Side-chain swaps in an antibody Fv against a Bacteroidota DUF479 protein

The target, a DUF479 domain-containing protein from a Bacteroidota bacterium: MNFLAHLYLSCEEEELMIGNFIADSVKGRAFLNFSAGIRRGILLHRAIDHFTDQHSVTRTSVSRLRPAYGKYSGVIIDIFYDHFLAAGWSRFSEQPLADFSSSVQAVLVRYRPIMPLRSQQFLEYMIRKNIPMPYATLQGIEEVLYGMSRRAKFENRMYAAVKELNAHYRDFGLEFELFFPELCRFAEQKKSELAKQ

The starting Fv, heavy and light variable domains: VH: QVQLVQSGAEVKKPGASVKVSCKASGFTGRFSQIHWVRQAPGQRLEWMGWIFHRGTFTIYDAKFQGRVTITRDTSASTAYMELSSLRSEDTAVYYCARDDVTKNEFDVWGQGTLVTVSS VL: DIVMTQSPDSLAVSLGERATINCKSSQSFLYSDYSKNLLAWYQQKPGQPPKLLIYWASNRASGVPDRFSGSGSGTDFTLTISSLQAEDVAVYYCKQSSAYVTFGGGTKVEIK

Backbone model:
């Protein structure tokens, strides 16, 4: 999953959210250098990504893109699923997406001093681009994919993937609807397990 | 303690609609999804659908798609199931059930609501 | 899409003897690698809502006697009552959970 789903699944505890947010910048056992709450967030992030990667529904979505996008297919699907979460936000929250975004940014800014440098740089990018608000539209998804395409080391056309999203919109949407509630259940079970440590 | 209390029995004519309520009390958990299950006299349990713990997201069994609507009033701690275009085959006891997210199973059931559809 | 098939439809067992109920799903449950088969067993007595007996294929719910056990994985699951008691006369249902929920057809257990 991409940033919106990770934040949605961890937003009830500040340190859980911070751990989830920084997890990609914290390798291996380096997570032991953080508070208990942040450690749980890092472990939750890793568990969510593993569950997502192994899920047969997400594999179906990824396989649809693999011929054209190869190794980028997984990250593109993560962004497509965050699109469906953002575009249909009221289906999963009583709080407007803009209010959720503002509350998350406030927490992330408060914790900036303890973040790895790469996470601080990503937070600046999120604030500048008002992420996750662009995820709610095809135009916003195209802009996100274009930015990722320019930052990738190898030549790619990830921004072109928005055409696949549009062409198969119903299929990707149904796949998200099958996947996301199961991810929510897994995340709650995982949070409960981690709290017992 | 934790319980689900359903609205009372109803008698309806074919073609009408019924709306059954399910009021939750004693709940302290954040992830308590509500499912609806019915059972015709002497028949098996039939799952109808569920509503996500917040917001409006629902999944319905294909058998009921287009006739069932499941909703929630969060301020009243109440879920609703509405079934339209009633037929005699819809005569059943309708249950609501809590999905305990830690077990993924229905650990608390409402008492059931008998809906009778007759001319 | 998932079909749950219980066998037998009814079962007569002498008091104190073993009762065995089978449940087969039309496809393997998703995400078995997060270590849980999302298969449950419910007991229902006349005029009552169902009662949870077993969750995650083999875990007894709180207050369920030790004579009830569940086993199996993938597509084949079994509920066993090791020593049938008079109060165990009921209909037993298996249930799978994914985005959709499916109950088995039920197995009526009676005293022989």
């Amino acid at each position: 999953m991409n940033f919106l789903a990770h934040l949605y699944l961890s937003c009830e505890e500040e340190e859980l959210m911070i751990g989830n947010f920084i997890a990609d910048s914290v390798k291996g056992r380096a997570f032991l250098n953080f508070s208990a709450g942040i450690r749980r967030g890092i472990l939750l992030h890793r568990a969510i990504d593993h569950f997502t990667d192994q899920h047969s529904v997400t594999r179906t979505s990824v396989s649809r893109l693999r011929p054209a996008y190869g190794k980028y297919s997984g990250v593109i699907i993560d962004i497509f699923y965050d699109h469906f979460l953002a575009a249909g936000w009221s289906r999963f929250s009583e709080q407007p997406l803009a209010d959720f975004s503002s509350s998350v940014q406030a927490v992330l800014v408060r914790y900036r001093p303890i973040m790895p440098l790469r996470s601080q740089q990503f937070l600046e990018y999120m604030i500048r681009k008002n992420i996750p608000m662009p995820y709610a539209t095809l135009q916003g998804i195209e802009e996100v994919l274009y930015g990722m395409s320019r930052r990738a080391k190898f030549e790619n056309r990830m921004y072109a993937a928005v055409k696949e999203l549009n062409a198969h919109y119903r299929d990707f949407g149904l796949e998200f609807e099958l996947f996301f509630p199961e991810l929510c259940r897994f995340a709650e079970q995982k949070k409960s397990e981690l709290a017992k440590q | 303690q934790v319980q689900l209390v359903q609205s009372g029995a109803e008698v309806k004519k074919p073609g009408a609609s019924v709306k059954v309520s399910c009021k939750a009390s004693g709940f302290t958990g954040r992830f308590s999804q509500i499912h609806w299950v019915r059972q015709a006299p002497g028949q098996r349990l039939e799952w109808m659908g569920w509503i996500f713990h917040r917001g409006t997201f629902t999944i319905y069994d294909a058998k009921f798609q287009g006739r069932v609507t499941i909703t929630r009033d969060t301020s009243a701690s109440t879920a609703y199931m509405e079934l339209s275009s009633l037929r005699s085959e819809d005569t059943a006891v309708y249950y609501c059930a809590r999905d305990d997210v830690t077990k993924n199973e229905f650990d608390v059931w409402g008492q059931g609501t008998l809906v009778t559809v007759s001319s | 899409d998932i079909v749950m098939t219980q066998s037998p439809d009814s079962l007569a067992v002498s008091l104190g003897e073993r009762a065995t109920i089978n449940c087969k799903s039309s496809q393997s449950f998703l995400y078995s690698d997060y270590s849980k088969n999302l298969l449950a067993w419910y007991q229902q007595k006349p005029g009552q809502p169902p009662k949870l007996l077993i969750y995650w294929a083999s875990n007894r719910a709180s207050g369920v006697p030790d004579r009830f056990s569940g086993s199996g994985s993938g597509t084949d699951f079994t509920l066993t009552i090791s020593s049938l008691q008079a109060e165990d006369v009921a209909v037993y249902y298996c249930k799978q959970s994914s985005a959709y929920v499916t109950f088995g057809g039920g197995t009526k257990v009676e005293i022989k």

The site is mostly helical. Target E177 to E193 faces loops from both chains, S90 to E94 runs alongside heavy CDR2, and the region around F51 lies near light CDR1. Numbering is sequential along each chain, not by an antibody scheme.

All structures and binding outcomes here are computed, not measured. Each variant is compared with the parent, meaning the best design so far.

1. Light S98, in CDR3, only grazes target E182. If light S98->Y is applied, predicted binding goes down sharply. The tyrosine makes no better contact, and light A99 and Y100 both lose target L178. The ring probably displaces its own loop.

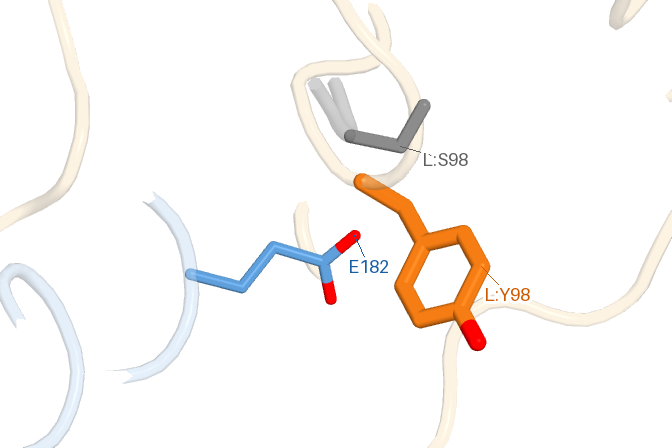
Light S98->Y beside target E182, with the old side chain gray, the new one orange and target residues blue. Throughout, dashed lines are the polar contacts of just the one model drawn; some don't hold up in repeat predictions, and the text doesn't count them.

2. Heavy T102, in CDR3, brushes target Q189. The predicted outcome for heavy T102->H is a gain, making this the new parent. Histidine lightly touches target Q189 and S192. Heavy D100 gains a backbone hydrogen bond to target R185, and heavy R54 moves its hydrogen bond from target Y8 to S93. The benefit may be indirect, since histidine's own contacts explain little.

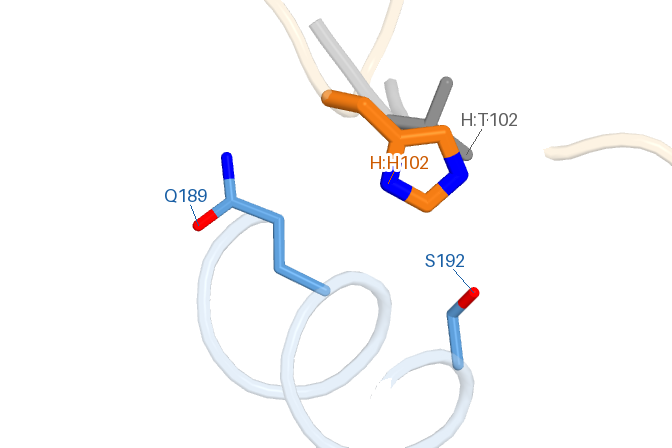
Heavy T102->H with target Q189 and S192.

3. Consider heavy F52->P, heavy G55->K and light S32->D together. Heavy F52 rests against target F92, P181 and C184, heavy G55 hydrogen-bonds through its backbone to target E94, and light S32 skims target Q54. Predicted affinity is greatly lowered, and no reliable pose emerges. Losing an aromatic ring or distorting heavy CDR2 could do this, but the swaps cannot be separated.

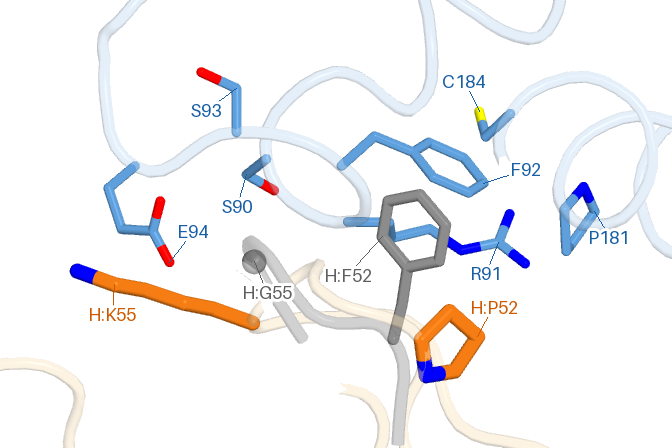
Heavy F52->P and G55->K laid onto the parent's pose, with target S90 to E94, P181 and C184.

4. Heavy V101 sits against target R185 and E188, with a backbone hydrogen bond to Q189. Light Y34 contacts target F186, and light Y100 grazes target L178. Introduced together, heavy V101->L, light Y34->D and light Y100->D produce a large predicted loss, with no trustworthy pose. Acids facing hydrophobic side chains are plausible culprits, though leucine may contribute.

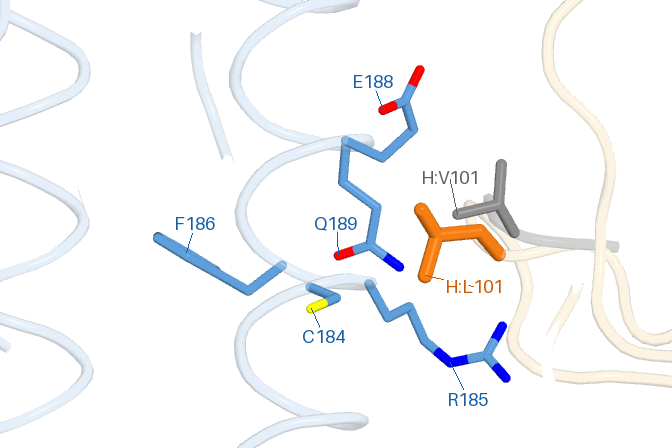
Heavy V101->L laid onto the parent's pose, with target C184, R185, F186, E188 and Q189.

5. Heavy G55 offers only its backbone, bonded to target E94. If heavy G55->A is applied, predicted binding drops steeply. Alanine meets target F92 and the pose shifts, separating heavy F31 and Q33 from target R185, and heavy R54 from target S93. This spot probably needs glycine's small size or unusual backbone freedom.

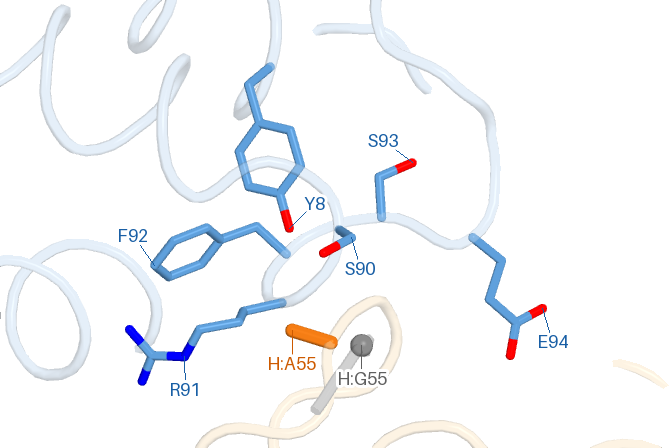
Heavy G55->A with target Y8 and S90 to E94.

6. Light D33, in CDR1, makes glancing contact with target H50 and Q54. For light D33->A, the predicted outcome is a gain, and the swap is kept. Alanine settles against target F51, while heavy R54 returns from target S93 to Y8. A methyl group likely suits this aromatic surface better than a carboxylate, which is costly to strip of water.

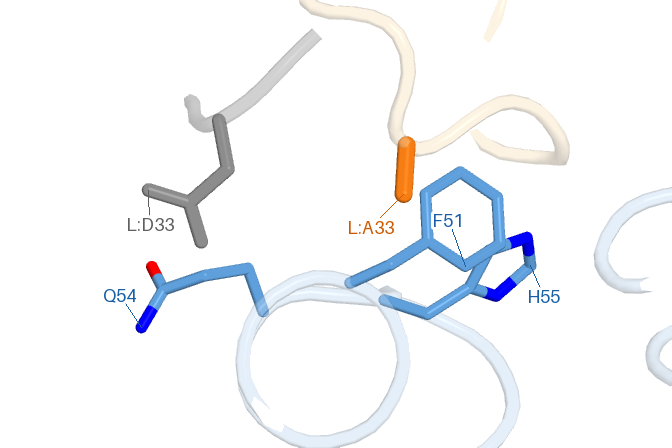
Light D33->A, the parent laid onto the new pose, with target F51, Q54 and H55.

7. Consider heavy Q33->E, heavy D99->L and light S32->A. Heavy Q33 hydrogen-bonds to target R185, heavy D99 forms a salt bridge with it, and light S32 has no stable contact. Predicted affinity is raised, and all three carry forward. Heavy E33 now supplies the salt bridge, while heavy L99 lies against the arginine. Light A32 still makes no steady contact, but light Y31 gains target F51 and Q189, and light A33 gains target F186. A few contacts go, including heavy N104 against target R185. Giving arginine both a countercharge and a nonpolar neighbor may help, though no swap can be credited alone.

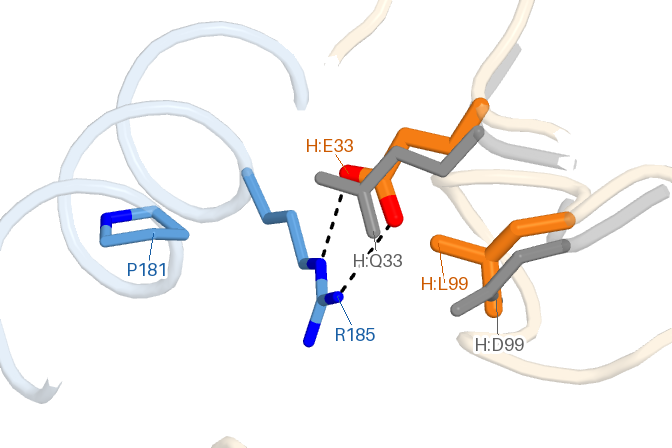
Heavy Q33->E and D99->L with target P181 and R185.

8. Heavy V101 leans on target R185 and E188 and bonds to Q189. Introduced into the parent, heavy V101->S produces a predicted loss. The backbone hydrogen bond survives, but the packing disappears. Valine's methyl groups probably cover the carbon stems of those charged side chains in a way serine cannot.

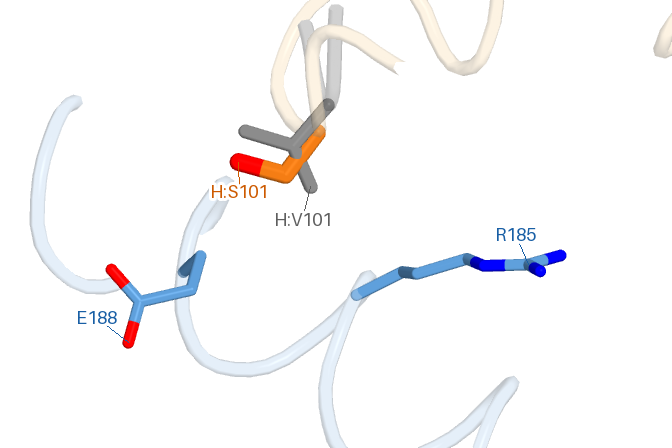
Heavy V101->S with target R185 and E188.

9. Heavy H102 skims target E188, Q189 and S192. If heavy H102->L is applied, predicted binding stays about flat, so histidine remains. Leucine presses against target Q189, while light A33 loses target F51. These changes may cancel, and histidine's particular chemistry seems unnecessary.

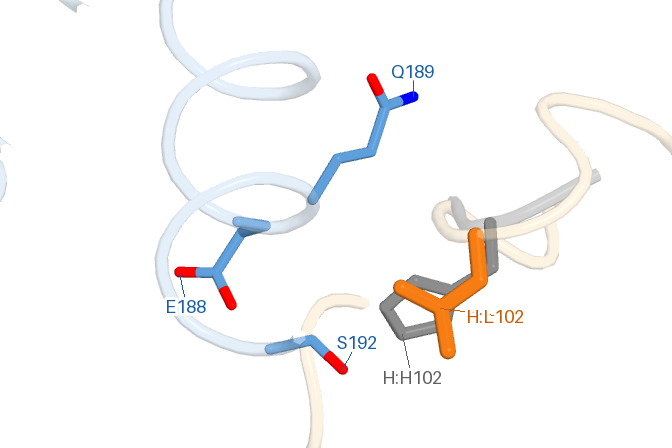
Heavy H102->L with target E188, Q189 and S192.

10. Heavy T56 pairs backbone to backbone with target S90 and R91. The predicted outcome for heavy T56->A is a loss. Both hydrogen bonds persist, so the contacts don't explain it. Threonine's branched side chain may help hold the backbone in shape.

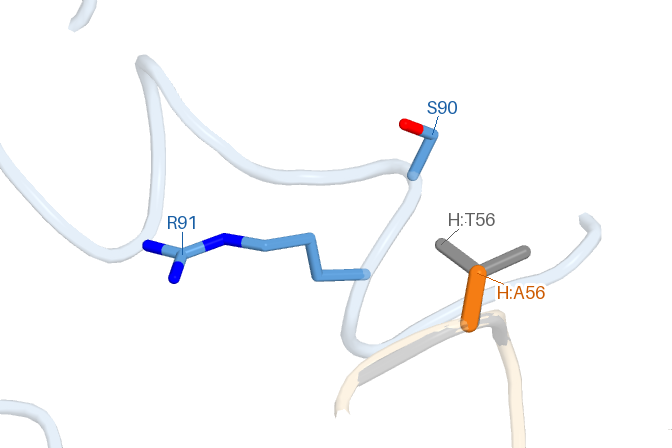
Heavy T56->A with target S90 and R91.

11. Consider heavy G29->S, R54->F and H102->L. Heavy G29 has no lasting contact, R54 hydrogen-bonds to target S93, and H102 brushes target E188, Q189 and S192. Predicted affinity is lowered. Serine stays out of contact, leucine meets target Q189 and S192, and phenylalanine only skims target Y8 and R91 to E94. Heavy T56 loses target S90, heavy L99 loses target R185, and light A33 loses target F51. Since the leucine swap alone is neutral, the lost arginine is a reasonable but unproven suspect.

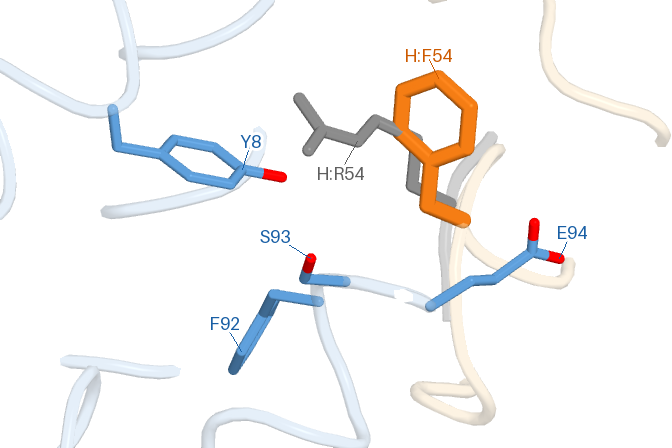
Heavy R54->F with target Y8, F92, S93 and E94.

12. Heavy H35, in CDR1, just reaches target R185. Introduced into the parent, heavy H35->L produces essentially no net change in predicted binding and is not kept. Leucine makes no consistent contact, while heavy F52 picks up target P181. The histidine's light touch apparently contributes little.

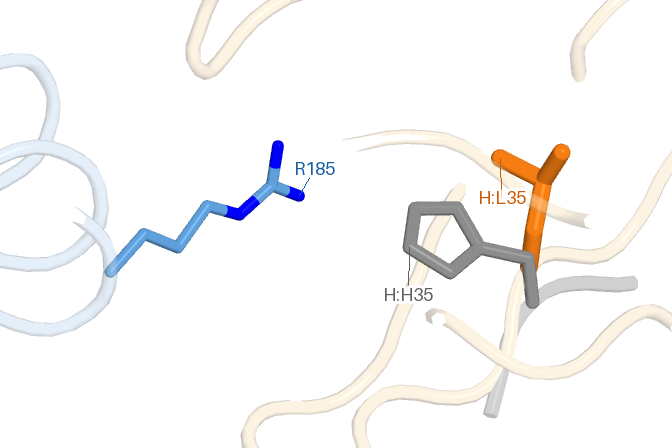
Heavy H35->L with target R185.

13. Heavy R54 bonds to target S93, and heavy V101 contacts target R185, E188 and Q189. Light Y34 lies against target F186, Q189 and E193, hydrogen-bonding to the last. If heavy R54->F, heavy V101->S and light Y34->W are applied, predicted binding goes down. Tryptophan spreads across target F51, E182, R185, F186 and Q189, bonding to E182, but light Y31 loses target F51 and Q189. Phenylalanine makes only faint contacts, serine keeps just its backbone bond, and heavy T56 loses target S90. The serine swap is unfavorable alone, so tryptophan's own effect remains unclear.

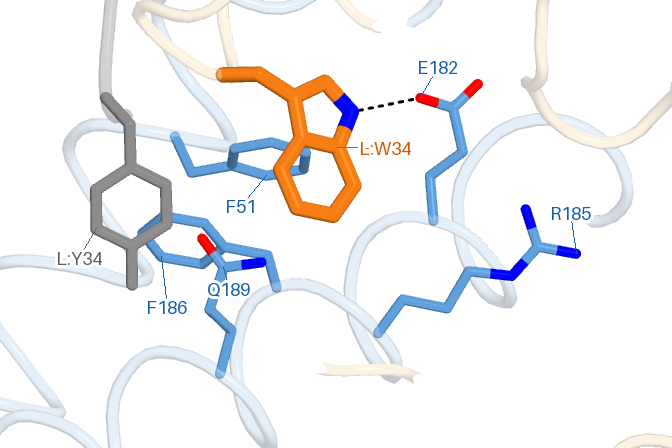
Light Y34->W, the parent laid onto the new pose, with target F51, E182, R185, F186 and Q189.

14. Heavy G55 retains its backbone bond to target E94. The predicted outcome for heavy G55->N is a large loss, with no dependable pose. Asparagine can often adopt glycine-like backbone angles, so lack of room may be part of the problem.

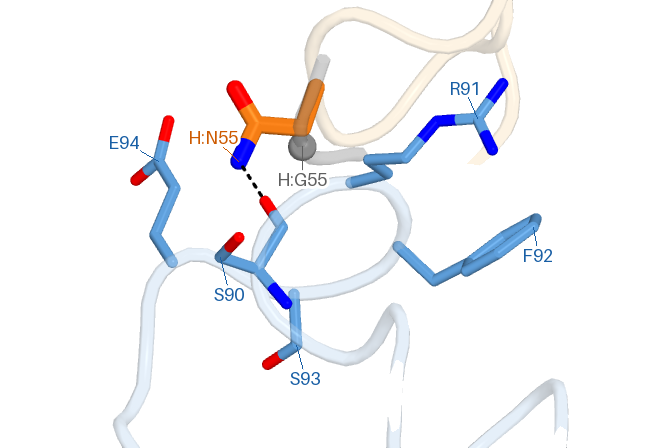
Heavy G55->N with target S90 to E94.

15. Consider heavy G55->D, at that same contact with target E94. Predicted affinity is lowered drastically, and the pose is again uncertain. Repulsion from the glutamate is possible, but crowding or backbone strain better accounts for the neutral replacements also faring poorly.

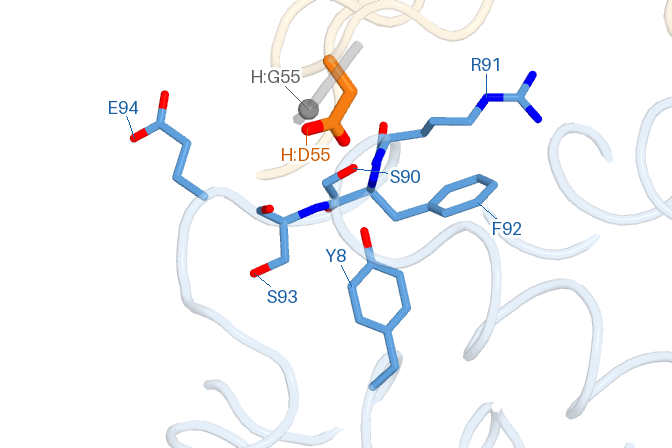
Heavy G55->D with target Y8 and S90 to E94.

16. Heavy F57 pairs its backbone with target R91 and nestles among R91, F92, E177 and P181. Introduced into the parent, heavy F57->E produces a large predicted loss, leaving no credible pose. Glutamate probably fails to fill this pocket and brings negative charge close to target E177.

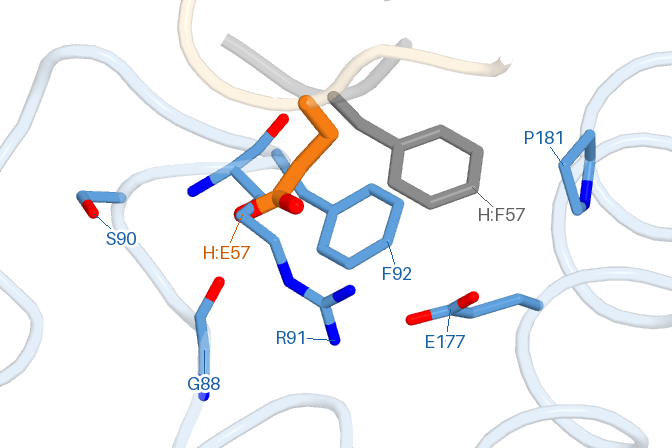
Heavy F57->E laid onto the parent's pose, with target G88, S90, R91, F92, E177 and P181.

The best design overall is variant 7, carrying heavy Q33->E, D99->L and T102->H with light S32->A and D33->A. Its predicted binding is far better than the starting design's, and its interface is modelled with confidence.

The final sequence: VH: QVQLVQSGAEVKKPGASVKVSCKASGFTGRFSEIHWVRQAPGQRLEWMGWIFHRGTFTIYDAKFQGRVTITRDTSASTAYMELSSLRSEDTAVYYCARLDVHKNEFDVWGQGTLVTVSS VL: DIVMTQSPDSLAVSLGERATINCKSSQSFLYAAYSKNLLAWYQQKPGQPPKLLIYWASNRASGVPDRFSGSGSGTDFTLTISSLQAEDVAVYYCKQSSAYVTFGGGTKVEIK

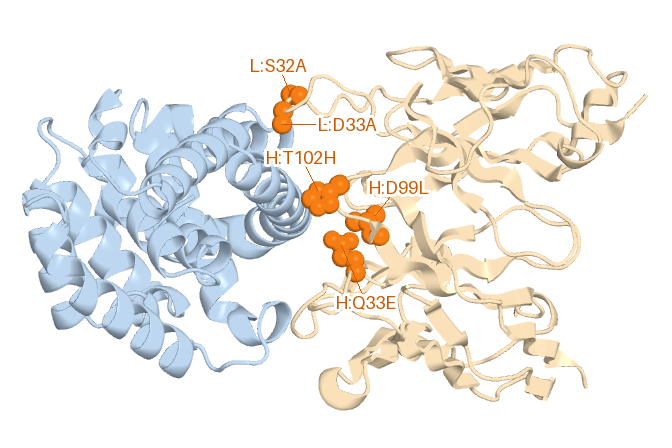
The final complex, target pale blue and binder pale orange, with side chains that differ from the start as orange spheres.

Against this target, the predictions favor an intact heavy CDR2: glycine at 55, threonine at 56 and phenylalanine at 57, bonding through their backbones along target S90 to E94. Heavy W50 and F52 add aromatic contact around target P181, F92 and C184, although neither is tested alone. Around target R185, they favor an acid at heavy 33 together with nonpolar side chains at heavy 99 and 101. Heavy 102 takes histidine or leucine about equally well, as does heavy 35.

On the light chain, the predictions favor small, nonpolar alanine at 33, facing target F51 and F186, with Y31 and Y34 supplying nearby packing and hydrogen bonds. They argue against a bulky ring at light 98, any of the side chains tried at heavy 55, an acid at heavy 57, and trimming heavy T56 to alanine or heavy V101 to serine.